The target was the transcription regulator AsnC/Lrp ligand binding domain-containing protein.

Target sequence: MSTTAYILIETAAGKAGDVSNALMALDEVVTVDAVIGPYDIIAVTNTEGQNTVGDLVISKVHVIPGIVRTVTCLAVTPS

Starting minibinder: SNYLVINIPLDEIKDKKVKKLAKKLFKATDKFNKGKLSREDFIKEAQKLLKEALKIGGKDADELIADLQVIIVAAKHGNGVLLINN

Every structure and effect described here was predicted, and none was measured.

## A66F

We begin in the binder's third helix, where A66F gave a poorer predicted binder. The alanine had rested against target Y39, and with phenylalanine the binder could not be placed reliably. Perhaps there was too little room for a ring. The starting design remained the parent.

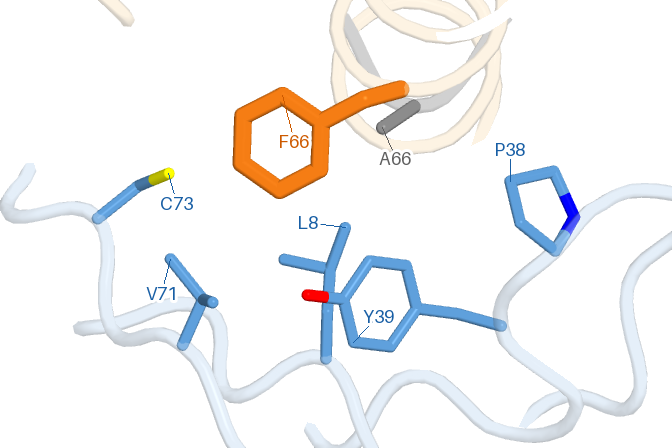
A66F, with the old side chain in gray, the new one in orange, and target L8, P38, Y39, V71 and C73 in blue. Only one of the repeated predictions is pictured each time, with dashes for its possible hydrogen bonds; a bond that most other predictions lack is treated as absent in the text.

## S1D/Q69K

The pair S1D/Q69K was predicted to be strongly deleterious. Binder S1 had only grazed target V76, T77 and P78, whereas Q69, in helix 3, had packed against target V35 and G37 and hydrogen-bonded to the backbone of I36 and Y39. The mutant had no dependable binding mode. A charge at that enclosed position seemed the likelier cause, but the changes were not tested separately.

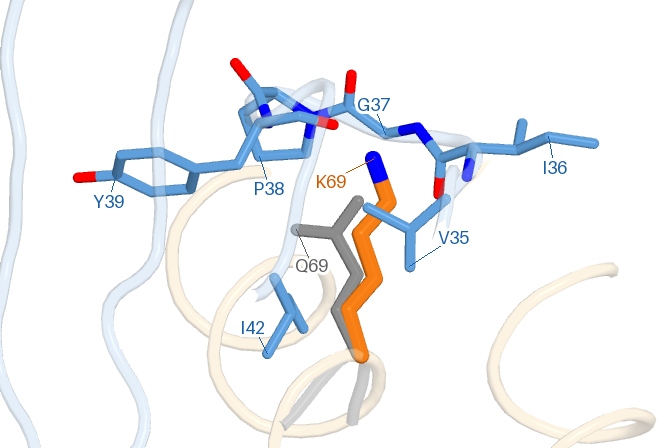
Q69K, laid onto the parent's pose, beside target V35, I36, G37 and Y39.

## V73I

For V73I, the predicted effect was neutral. Isoleucine kept this helix 3 position against target Y6 and I42 and also reached D33, while binder Q69 lost its contact with target G37 and its bond to Y39. The extra carbon seemed tolerated, but valine stayed.

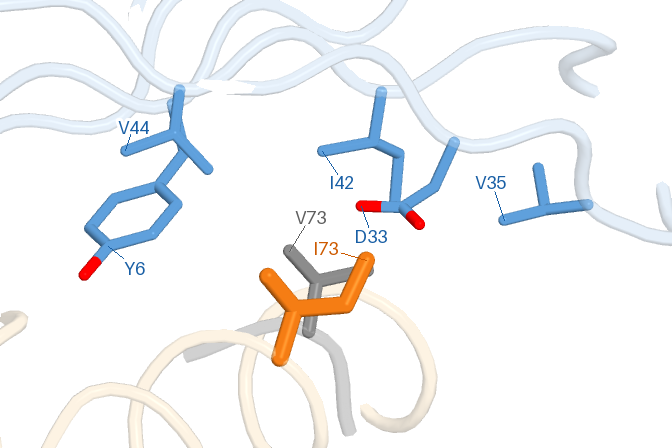
V73I among target Y6, D33 and I42.

## Y3E

In the binder's first strand, Y3E was predicted to be neutral and was not kept. Both residues made a backbone hydrogen bond with target V76 and lay against P78. Strands pair through their main chains, which may explain why such different side chains served equally well.

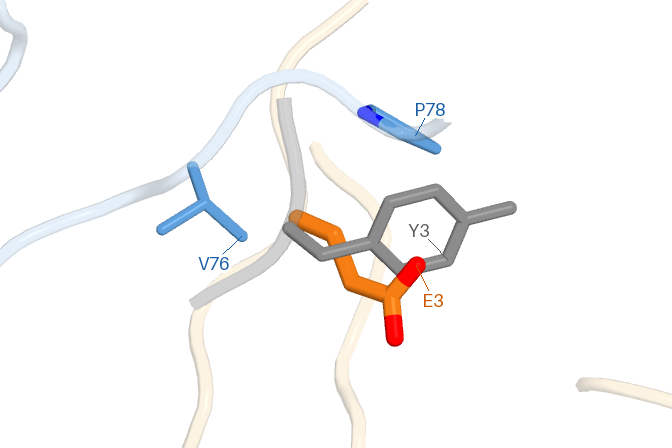
Y3E beside target V76 and P78.

## N79M

The loop mutant N79M was neither a better nor a poorer predicted binder. Methionine replaced a hydrogen bond to target Y6 with packing against it. Binder V5 gained contact with target V76, while binder N2 let go of target T4 and A75. These shifts may have balanced out, and the parent stood.

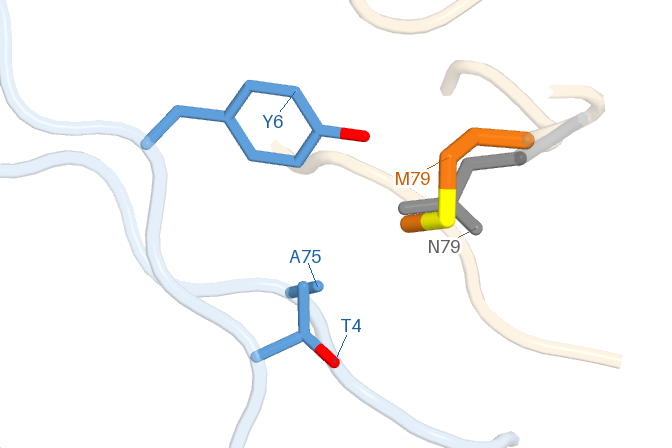
N79M near target T4, Y6 and A75.

## Q69N

Back in helix 3, Q69N produced a far better predicted binder and became the parent. Asparagine kept the packing against target V35 and the bond to the I36 backbone, but gave up G37 and Y39. Elsewhere, binder L4 reached target C73, and binder N2 lost its bond to target T4. Those contacts alone did not explain so large a gain. Possibly the shorter amide fitted the target loop with less strain.

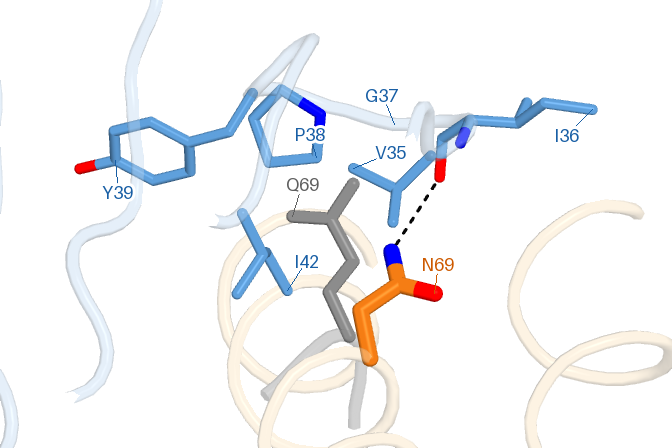
Q69N against the target loop from V35 to Y39.

## A66G

The predicted effect of A66G on this new parent was strongly negative. Without its methyl group, the position left target Y39 and only brushed L8, and binder L4 lost target C73. Glycine probably both emptied a small space and loosened helix 3. Together with the phenylalanine result, this suggested a site sized for alanine.

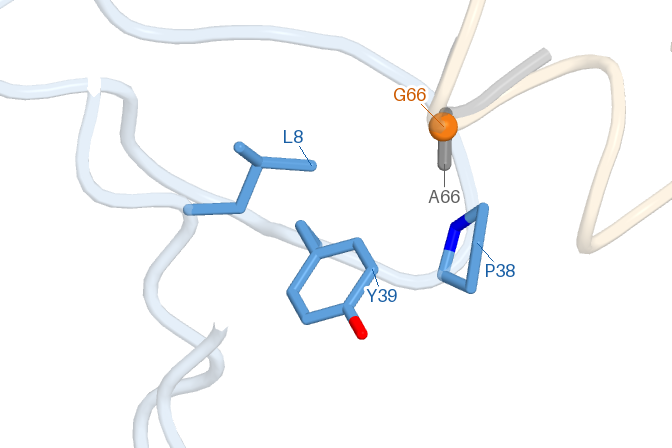
A66G with target L8, P38 and Y39.

## L4S

In strand 1, L4S made a much poorer predicted binder. Leucine had packed against target Y6 and C73, whereas serine scarcely reached Y6 and A75. A small polar group presumably could not cover that largely nonpolar surface.

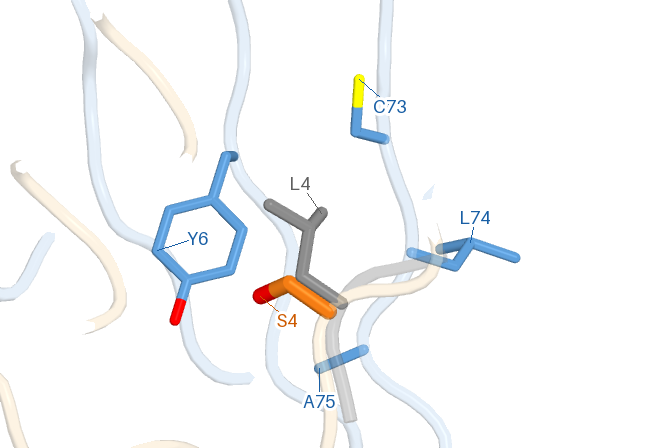
L4S facing target Y6, C73 and A75.

## A66W/V73H

Two helix 3 changes together, A66W/V73H, were predicted to be highly deleterious. In the parent, A66 met target Y39, and V73 met target Y6 and I42. No convincing complex emerged for the mutant. Tryptophan may have crowded the first site, or histidine may have been too polar for the second, but neither could be blamed alone.

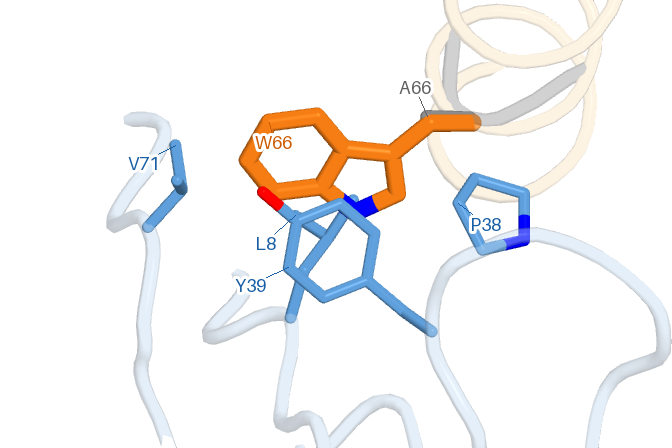
A66W, laid onto the parent's pose, near target L8, P38 and Y39.

## N79A

The loop change N79A was predicted to be beneficial and was carried forward with Q69N. Alanine gave up the hydrogen bond to target Y6 and hardly touched that residue. Binder N2 regained its bond to target T4, while binder L4 lost target C73. The asparagine's bond was apparently dispensable, and a smaller residue may have let its neighbours settle.

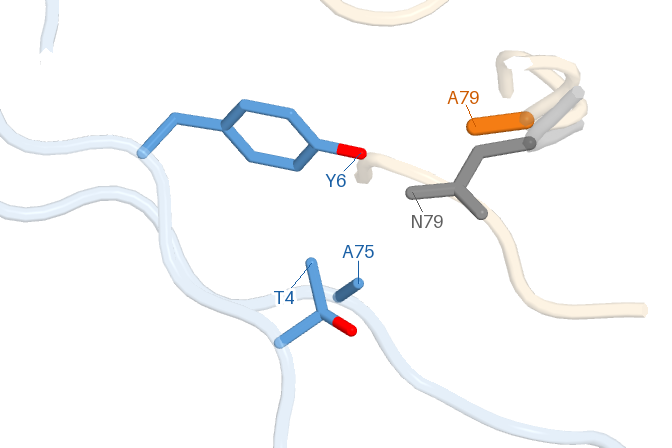
N79A near target T4, Y6 and A75.

## L4F

With L4F, the predicted effect was strongly negative. Leucine had rested on target Y6, and phenylalanine left the binder's placement uncertain. Since serine had also fared badly, this strand position seemed to need leucine's size and shape as well as its hydrophobicity.

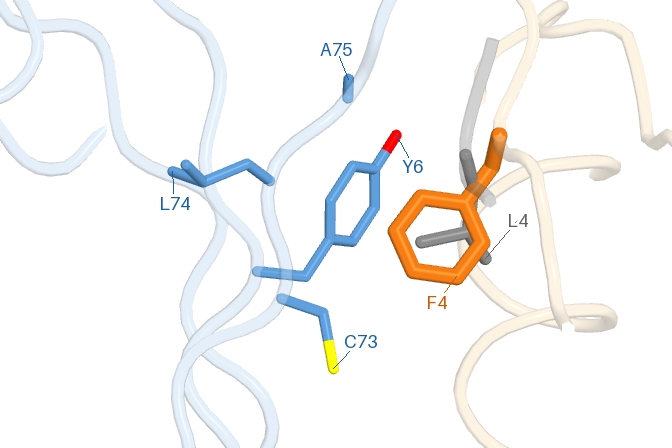
L4F facing target Y6, C73, L74 and A75.

## N2E/I6L

The double mutant N2E/I6L was a better predicted binder and took over as the parent. In the binder's opening loop, glutamate preserved the hydrogen bond to target T4 and the contact with A75. In strand 1, L6 packed against target C73, which isoleucine had only skimmed, and binder V5 gained a backbone bond with target L74. Closer strand packing was a plausible reason, though neither change could be credited separately.

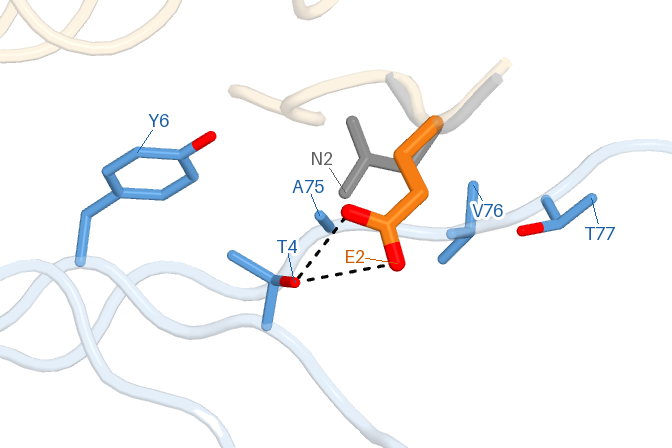
N2E beside target T4, A75 and T77.

## A79Y

A79Y was predicted to be severely deleterious. Where alanine had just grazed target Y6, tyrosine packed against both T4 and Y6. However, binder V5 lost its hold on target L74 and V76, and binder V70 lost target C73. The large ring may have made its own contacts by pushing the rest of the interface out of position.

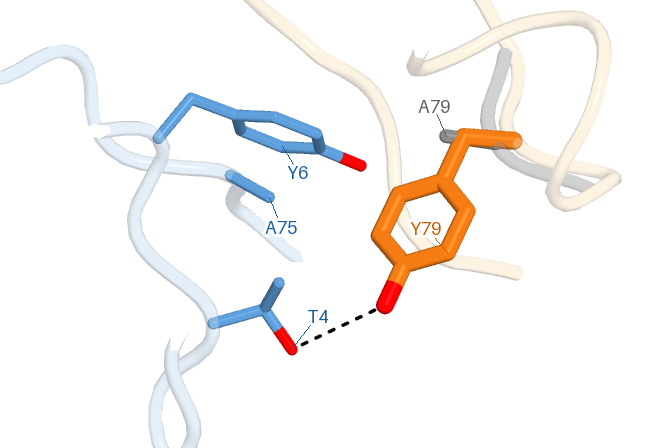
A79Y with target T4, Y6 and A75.

## K19R

Over in helix 1, K19R had a neutral predicted effect and was not adopted. Neither positively charged residue contacted the target consistently. The backbone bond between binder V5 and target L74 disappeared, for no evident local reason, which suggested that this bond was not decisive by itself.

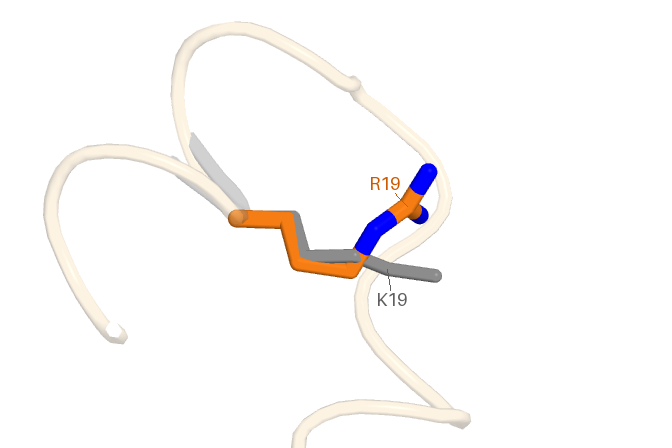
K19R, with no target residue close enough to be drawn.

## V73I in a later parent

Tried in this background, V73I was again predicted to be neutral. Isoleucine retained target Y6 and I42 and added D33, this time with no losses elsewhere. A hydrocarbon touching an acidic residue probably offered little, and the parent kept valine.

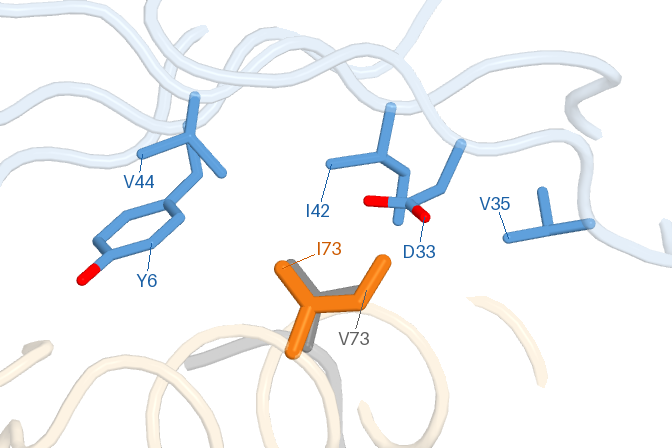
V73I among target Y6, D33 and I42.

## V73N

At the same position, V73N yielded a far poorer predicted binder. Asparagine still met target I42 but lost Y6, and binder H77 came away from target V44. With valine and isoleucine performing alike, the likely problem was a polar amide on a hydrophobic face of the target's sheet.

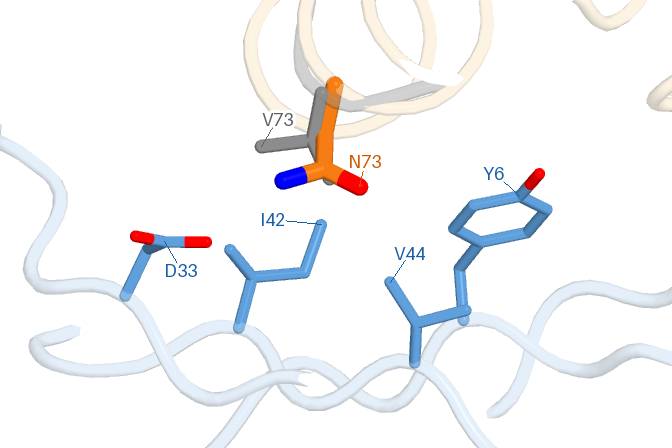
V73N with target Y6, I42 and V44.

## E2W

The predicted effect of E2W was large and negative. Tryptophan kept contact with target A75 and spread over S2, T3, V76 and T77, but the hydrogen bond to T4 was gone. Binder V5 also lost target L74 and V76, so the bulk in this loop may have disturbed the adjoining strand.

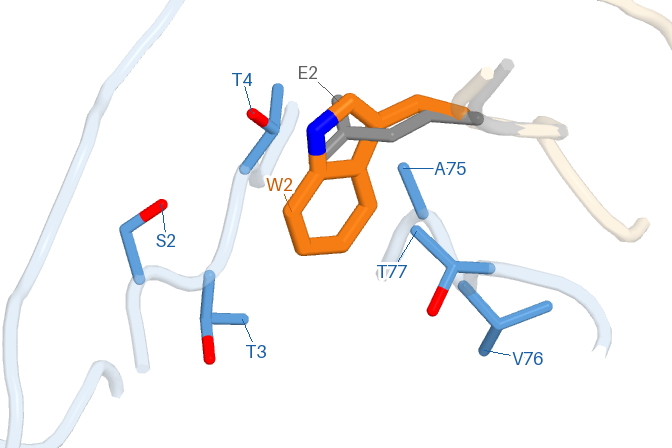
E2W among target S2, T3, T4, A75, V76 and T77.

## The resulting design

The best design carried N2E/I6L/Q69N/N79A. It was a far better predicted binder than the start, with a confidently modelled interface.

Its sequence: SEYLVLNIPLDEIKDKKVKKLAKKLFKATDKFNKGKLSREDFIKEAQKLLKEALKIGGKDADELIADLNVIIVAAKHGAGVLLINN

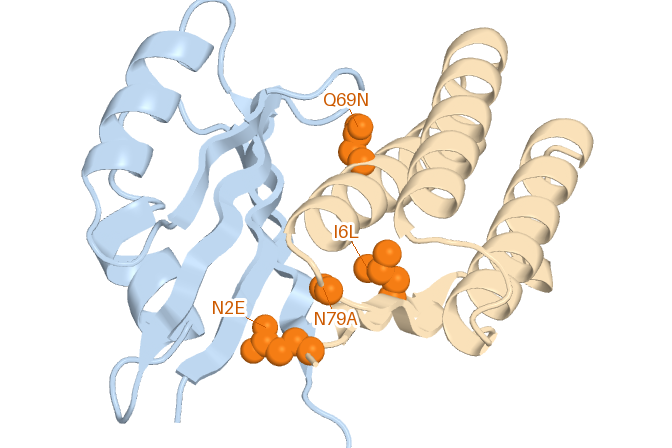
The final complex, with the target in pale blue, the binder in pale orange, and side chains that differ from the start as orange spheres.

So what did this target want? The predictions favored a binder strand paired with the target's, with backbone bonds from binder Y3 and V5 to target V76 and L74. Position 3 accepted glutamate, but position 4 preferred leucine against target Y6. On either side, E2 and L6 were favored as a pair, the first bonding to target T4 and the second covering C73.

Along binder helix 3, they favored alanine at 66 against target Y39, the short amide of asparagine at 69 bonding to the target's I36 backbone, and valine or isoleucine at 73 against target Y6 and I42. Binder V70, A74 and H77 also covered the target's sheet, though they were never varied. In the following loop, alanine did best at 79.

The predictions argued against aromatic bulk at binder positions 2, 4, 66 and 79, glycine at 66, and polar replacements at 4 and 73. Overall, they favored compact side chains that fitted their sites over larger ones that touched more of the target.